Nanobody mutations against ribosome-binding factor A

A methionine on a strand of the target lies beneath a cluster of nanobody side chains, with a charged helix nearby. The target is ribosome-binding factor A from a candidate division Zixibacteria bacterium. Nothing here is measured: structures and binding effects alike are computational predictions.

Target sequence: MKNFNRTDRVKAQMIRDISEYFDTELADKIKGMVTITYVKLSKDLRYASVYFSYLGEEVNRESVYSFMDRHKNNVRAYLGKVMKIRHIPEIIFKFDPSIEEGIRIEQLLHEINNDKRE

Starting nanobody: EVQLVESGGGLVQPGGSLRLSCAASGVTSSDNKFGWFRQAPGKGREFVATHASYGSIGRTNYADSVKGRFTISRDNAGNSVYLQMNSLRAEDTAVYYCLFVVFTDTPDAYPGHYWGQGTQVTVSS

Predicted complex (target, then binder):
Amino acid sequence: MKNFNRTDRVKAQMIRDISEYFDTELADKIKGMVTITYVKLSKDLRYASVYFSYLGEEVNRESVYSFMDRHKNNVRAYLGKVMKIRHIPEIIFKFDPSIEEGIRIEQLLHEINNDKRE
Amino acid sequence: EVQLVESGGGLVQPGGSLRLSCAASGVTSSDNKFGWFRQAPGKGREFVATHASYGSIGRTNYADSVKGRFTISRDNAGNSVYLQMNSLRAEDTAVYYCLFVVFTDTPDAYPGHYWGQGTQVTVSS
């Protein structure tokens, strides 16, 4: 049986639940794909920094951030309905380009492995 | 150990149709998200379509440039996703990539995302 600490499981649950909310309730309002990548909780557990990546047209990048920021209280209310925890932190959305950078890293690793064979 | 294999690309005339397939292996989660992206030479990857599954609820979304012409679908019994592309135009010429995002109980810093190696679609007279 794998052991994960309770905080790690709460973060993973927040990623899944927030993703579901956006993909089901708000999907038509976002042009592109948003991926919630990780959550960072403040020491006092009052705030959750929810990091996301956006895959879509660059011209829409800033409006997607503003849209997510405007919906942060709706997200918190949704989490209150679906998560069984005593206190839901306030939500702060932050941009994370990690999906795009991950593609670049995978391409570089592929090149390194081919060079090693040579 | 998720692996994705795209197929179905090729050369087609404007107005024609193609059906792309993406077969995933090593996937055990029922909550996941598939995407189709495309990349023309010298450009970044462009969003085409997504299918997200949360329990029995599936949601699709499309880029405006393909809406009404392309349809994403999924094999419920298997780990395959499809892109039916109709009324193809020269501007649809690109390498098409399948993306798979896994929402598991594994508490890594990032959700797993896996890209296929791509399949070429060329729309030319």

Numbering runs sequentially along each chain, not by an antibody scheme. The methionine is target Met33, surrounded by binder Lys33, Phe37, Phe47, Thr50 and Leu99. Every mutation is in the binder and is made on the parent sequence, the best design so far.

Step 1. Ile57Leu/Ala109Thr/Tyr110Phe ranks lower than the starting parent sequence. In CDR3, Phe110 keeps the tyrosine's contact with target Tyr38 but leaves Thr37. Thr109 and CDR2's Leu57 give up faint contacts with target Thr37 and Thr24, respectively. These small losses do not clearly explain the result.

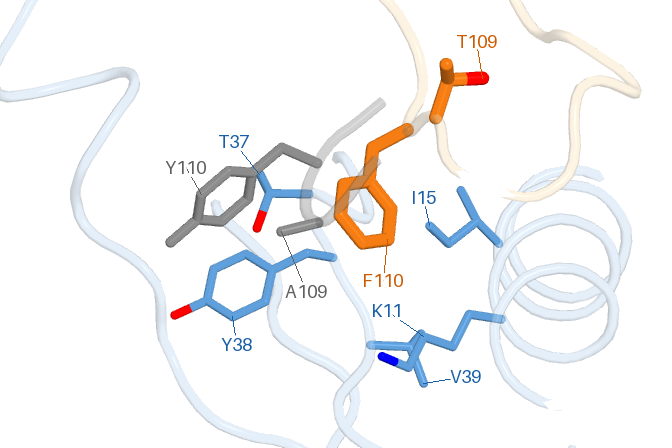
Tyr110Phe/Ala109Thr near target Thr37 and Tyr38, with the old binder overlaid on the new pose, old side chains gray, new ones orange and target residues blue. Dashes in these pictures mark polar contacts in a single prediction; the text counts only contacts that most of the models share.

Step 2. Tyr54Ile/Phe103Leu/Asp105Glu/Tyr110Trp is expected to be a weaker binder. CDR2's Tyr54 lies along target helix residues Ser19, Glu20 and Asp23, hydrogen bonding to Asp23. Isoleucine has no hydroxyl and retains only Ser19, a plausible cost. In CDR3, Leu103 loses target Ser19, Glu105 merely grazes target Phe4, and Trp110 keeps target Tyr38 but not Thr37.

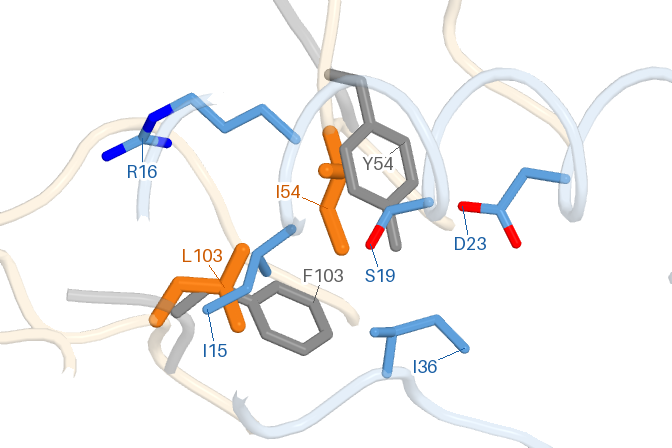
Tyr54Ile/Phe103Leu near target Arg16, Ser19 and Asp23, with the old binder overlaid on the new pose.

Step 3. With Ala52Arg/Asp105Phe/Pro111His, the design ranks lower. CDR2's Arg52 adds a salt bridge to target Asp23. In CDR3, Phe105 newly reaches target Ile15 and Arg16, and His111 bonds to the target Ile36 backbone. Meanwhile, binder Lys33, Phe103 and Tyr110 each lose some packing, so the larger side chains may be displacing their neighbors.

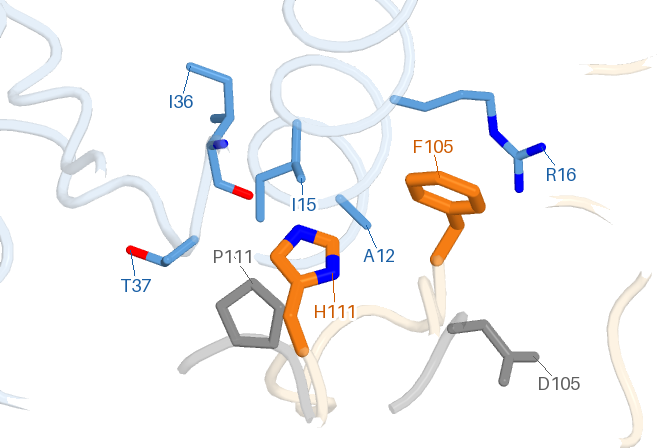
Pro111His/Asp105Phe with target Ile15, Arg16, Ile36 and Thr37.

Step 4. Asp31Lys/Leu99Met/Tyr110Trp/Pro111Tyr gives what is expected to be a weaker binder. The CDR1 charge reversal removes a salt bridge to target Arg16, and CDR3's Trp110 leaves the target surface. Met99 extends to target Ile99, while Tyr111 adds target Thr35 and a hydrogen bond to Ser98. The whole pose shifts, making the loss hard to assign.

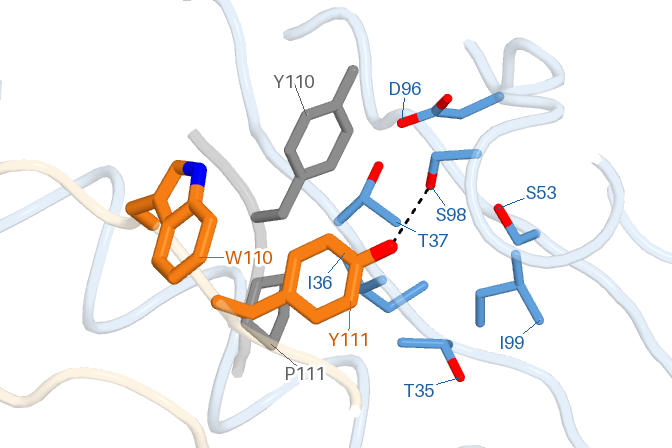
Pro111Tyr/Tyr110Trp with target Thr35, Thr37 and Ser98.

Step 5. Gly55Asn/Phe103Ile/Ala109Val ranks higher and becomes the parent sequence. Where glycine made no lasting contact, CDR2's Asn55 hydrogen bonds to target Arg16. In CDR3, Ile103 trades target Ser19 for a light touch on Arg16, and Val109 has no stable partner. The new bond may help, but no mutation is isolated.

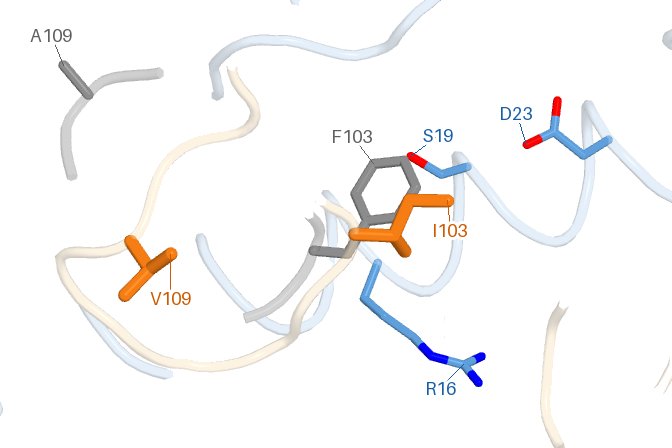
Phe103Ile/Ala109Val with target Arg16, Ser19 and Asp23.

Step 6. Tyr54Ile/Asn55Gly/Ile103Leu/Pro107Val is expected to be a much weaker binder. Position 54 loses its hydrogen bonds to target Asp23 and the Ser19 backbone, and Gly55 cannot keep the bond to target Arg16. Leu103 only brushes target Ser19. CDR3's Pro107, now nestled against target Phe4, Asp8, Arg9 and Ala12, gives way to a valine that holds Asp8 alone. Loosening both loops probably compounds the cost.

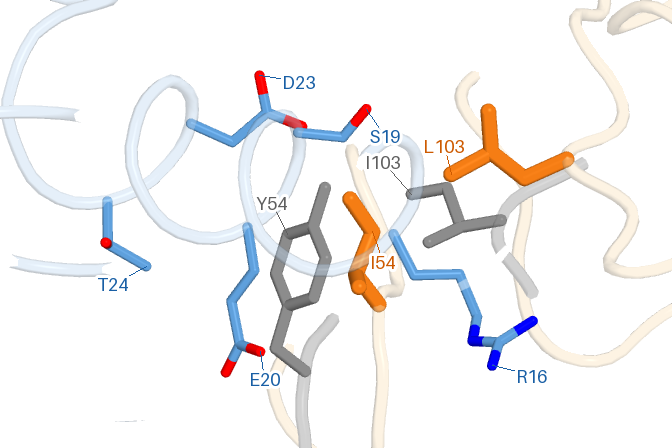
Tyr54Ile/Ile103Leu with target Ser19, Glu20 and Asp23.

Step 7. Thr104Val/Tyr110Arg/Pro111Ala/His113Phe, all in CDR3, is expected to be a stronger binder and is carried forward. Val104 settles against target Ala12, Ile15 and Arg16, where threonine made only glancing contact. Arg110 keeps target Tyr38. Ala111 has the backbone NH that proline lacks, and forms a backbone-to-backbone hydrogen bond with target Thr37. Phe113 exchanges histidine's bond to target Thr35 for a broader fit across Thr35, Thr37 and Ile99. Together these gains seem to outweigh the loss of the polar links from binder Asp31 and Asn55 to target Arg16.

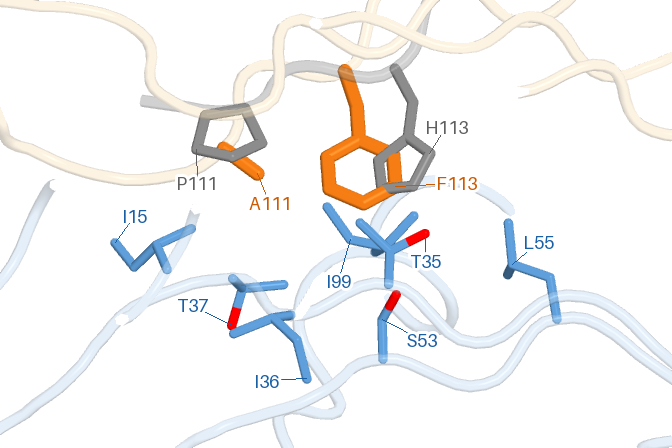
His113Phe/Pro111Ala with target Thr35, Thr37 and Ile99.

Step 8. Lys33Tyr/Ala52Glu/Tyr54Gly/Leu99Met ranks far lower than the new parent sequence. The complex cannot be modelled reliably, so its contacts are unknown. In the parent sequence, CDR1's Lys33 forms a salt bridge with target Asp23, binder Ala52 and Tyr54 also meet that aspartate, and Leu99 rests on target Met33. Removing the aspartate's polar partners while placing an acid beside it is a likely cause.

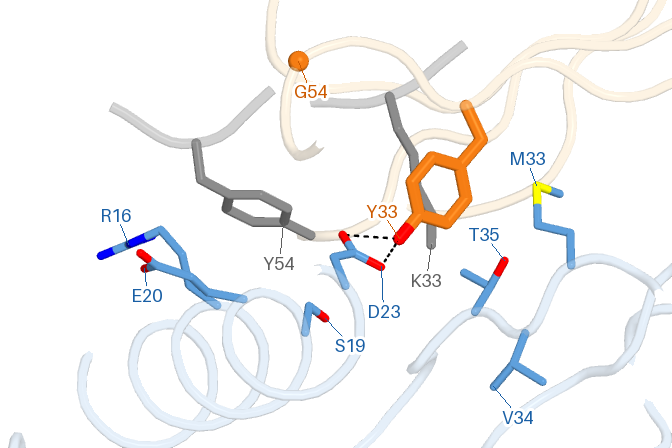
Lys33Tyr/Tyr54Gly with target Ser19, Asp23, Met33 and Thr35.

Step 9. For Tyr54Ile/Asn55Gly/Ile103Leu/Phe113His, the prediction is a weaker binder. Ile54 again lacks the tyrosine's hydrogen bonds, and Gly55 drops a faint contact with target Glu20. Leu103 leaves target Arg16, while His113 retains target Thr35 and Ile99 but not Thr37. Binder Asp31 regains its salt bridge, apparently without compensating.

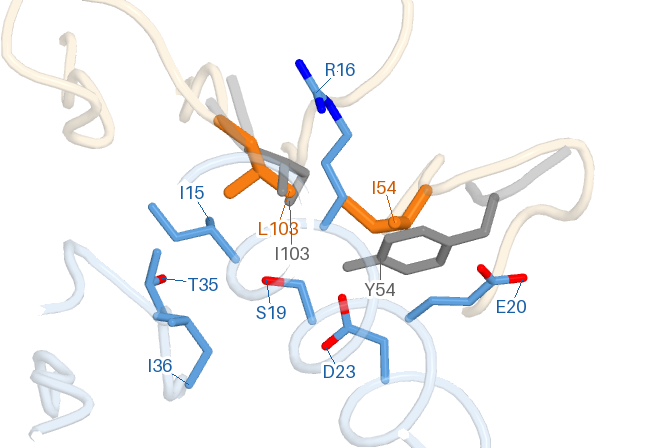
Tyr54Ile/Ile103Leu with target Ile15, Arg16, Ser19 and Asp23.

Step 10. Ile57Thr/Gly58Ser/Gly112Val ranks about level, and the parent sequence stays. None of the original residues has a lasting target contact. CDR2's Thr57 gains a hydrogen bond to target Glu20, while Ser58 and CDR3's Val112 stay clear. Elsewhere, binder Asp108 pairs with target Lys2 and binder Lys33 loses target Thr35, so gains and losses may cancel.

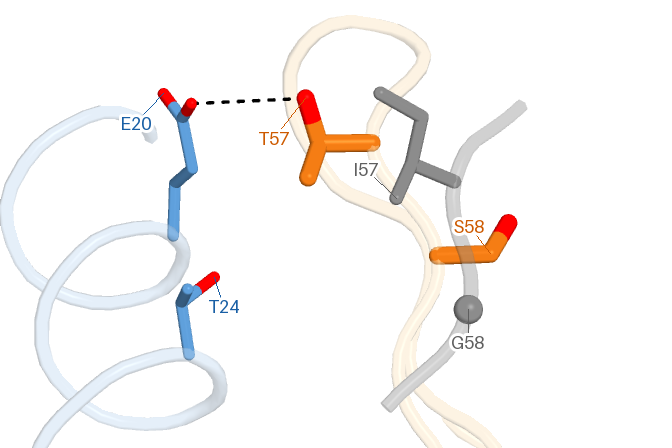
Ile57Thr/Gly58Ser with target Glu20 and Thr24.

Step 11. Val109Asn/Arg110Phe/Phe113Met ranks lower. In the parent sequence, Val109 now sits against target Asp8, Lys11 and Ala12, whereas the polar asparagine leaves that helix and just grazes Thr37. Phe110 still meets target Tyr38, but Met113 loses target Thr37. Reduced CDR3 packing is the likely cost, despite restored polar links to target Arg16.

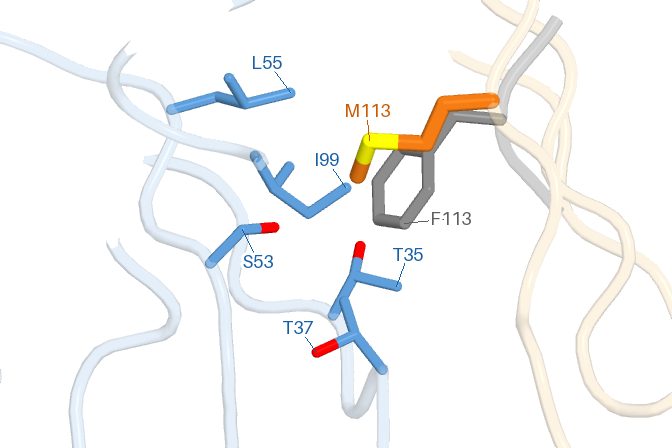
Phe113Met with target Thr35, Thr37 and Ile99.

Step 12. Phe34Met/Ile57Thr/Asp108Glu is expected to bind about as well as the parent sequence, which is retained. These positions, in CDR1, CDR2 and CDR3 respectively, make no persistent target contact before or after. Thr57 does not repeat its bond to target Glu20, suggesting that bond is marginal.

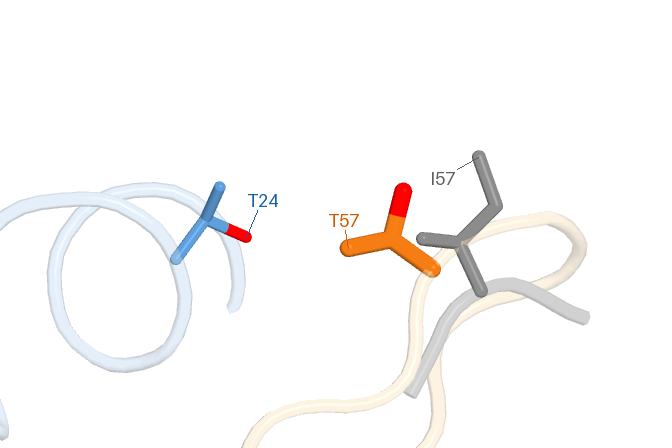
Ile57Thr near target Thr24.

Step 13. Lys33Tyr/Tyr54Thr/Val109Trp/Ala111Met is expected to be a far weaker binder. Tyr33 hydrogen bonds to target Asp23 but loses the salt bridge and lysine's contacts with target Met33, Val34 and Thr35. The short Thr54 only skims the helix. Met111 preserves the backbone bond. Trp109 reaches target Phe4, while binder Val104 loses target Ala12 and Ile15, perhaps through crowding. As in step 8, weakened anchoring around target Asp23 is a plausible cause.

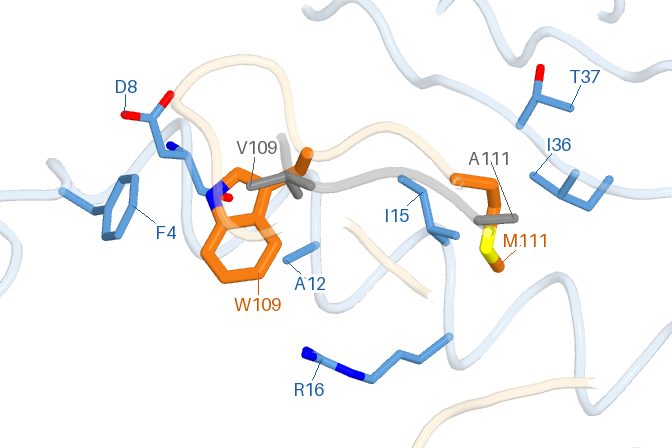
Val109Trp/Ala111Met with target Phe4, Asp8, Ala12 and Thr37.

Step 14. The CDR3 set Leu99Val/Val101Ser/Val104Glu/Val109Leu ranks lower. Val99 keeps target Met33, and Ser101 turns a light contact with target Thr35 into a hydrogen bond. Glu104 forms a salt bridge with target Arg16 but abandons Ala12 and Ile15. Leu109 comes off the helix, and the pose moves. The polar gains seem a poor exchange for the valines' fit.

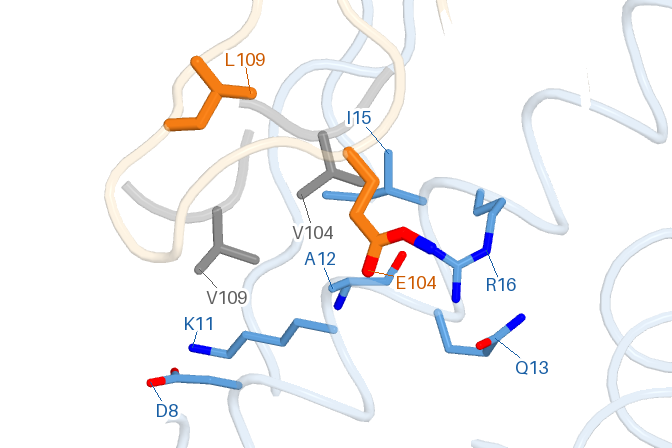
Val104Glu/Val109Leu with target Ala12, Ile15 and Arg16.

Step 15. Val101Ile/Ile103Pro/Arg110Gly ranks far lower. Ile101 makes firmer contact with target Met33 and Thr35, but Pro103 loses target Arg16 and Gly110 loses target Tyr38. Proline restricts the backbone and glycine frees it, so the shape of CDR3 may also suffer.

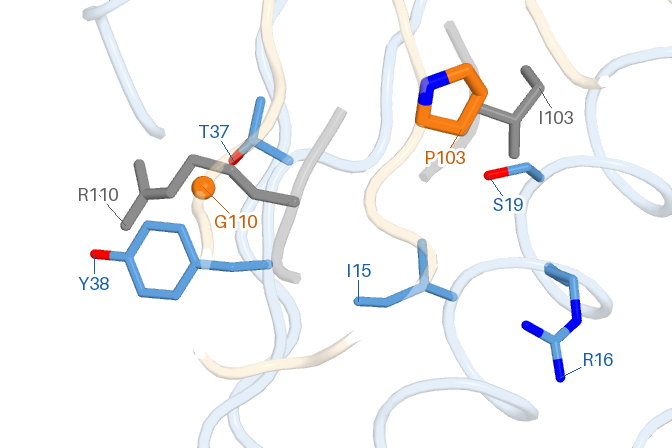
Arg110Gly/Ile103Pro with target Arg16, Thr37 and Tyr38.

Step 16. With Asp31Asn/Tyr54Met/Arg59Ser, a much weaker binder is expected. Asn31 gives up a slight contact with target Arg16. Met54 keeps none of the tyrosine's contacts, and Ser59 loses arginine's hydrogen bond to the target Thr24 backbone. CDR2 largely lets go of the helix, which probably explains the drop.

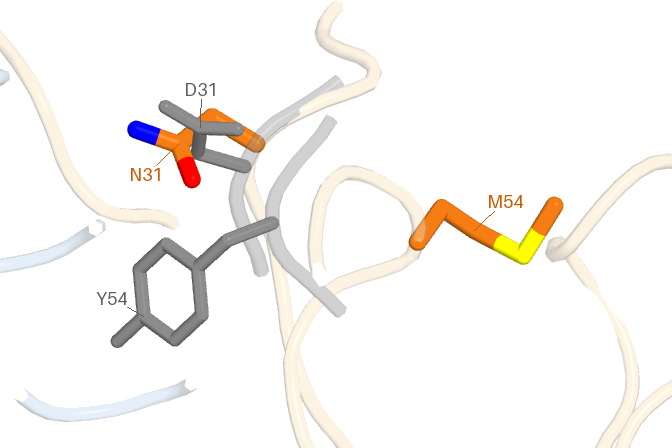
Tyr54Met/Asp31Asn, with the old binder overlaid on the new pose and no target residue close enough to draw.

The best design is that of step 7, carrying Gly55Asn/Phe103Ile/Thr104Val/Ala109Val/Tyr110Arg/Pro111Ala/His113Phe. It ranks far higher than the start, and its interface is predicted with confidence.

Final nanobody: EVQLVESGGGLVQPGGSLRLSCAASGVTSSDNKFGWFRQAPGKGREFVATHASYNSIGRTNYADSVKGRFTISRDNAGNSVYLQMNSLRAEDTAVYYCLFVVIVDTPDVRAGFYWGQGTQVTVSS

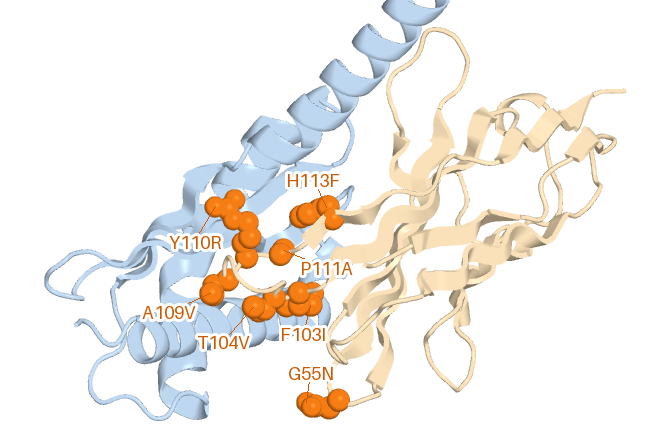
The whole final complex, with the target pale blue, the binder pale orange and side chains that differ from the start as orange spheres.

Because mutations always come in groups, preferences at single positions are inferences. Around target Asp23, the predictions favor a positive Lys33, a small Ala52 and the ring and hydroxyl of Tyr54, with Arg59 reaching target Thr24. Every design that replaces Tyr54 ranks lower. Target Met33 stays covered by binder Phe37, Phe47, Thr50 and Leu99, although the framework positions are untested.

In CDR3, the predictions favor compact, branched hydrophobic residues at 103, 104 and 109, against the target helix from Asp8 to Arg16. Along the target strand, they favor a long side chain at 110 against Tyr38, an alanine at 111 whose backbone pairs with Thr37, and phenylalanine at 113 across Thr35, Thr37 and Ile99. Binder positions 34, 57, 58, 108 and 112 appear more tolerant.

The predictions argue against stripping target Asp23 of its partners, putting proline at binder position 103 or glycine at 110, and trading close hydrophobic packing for extra polar contacts with target Arg16.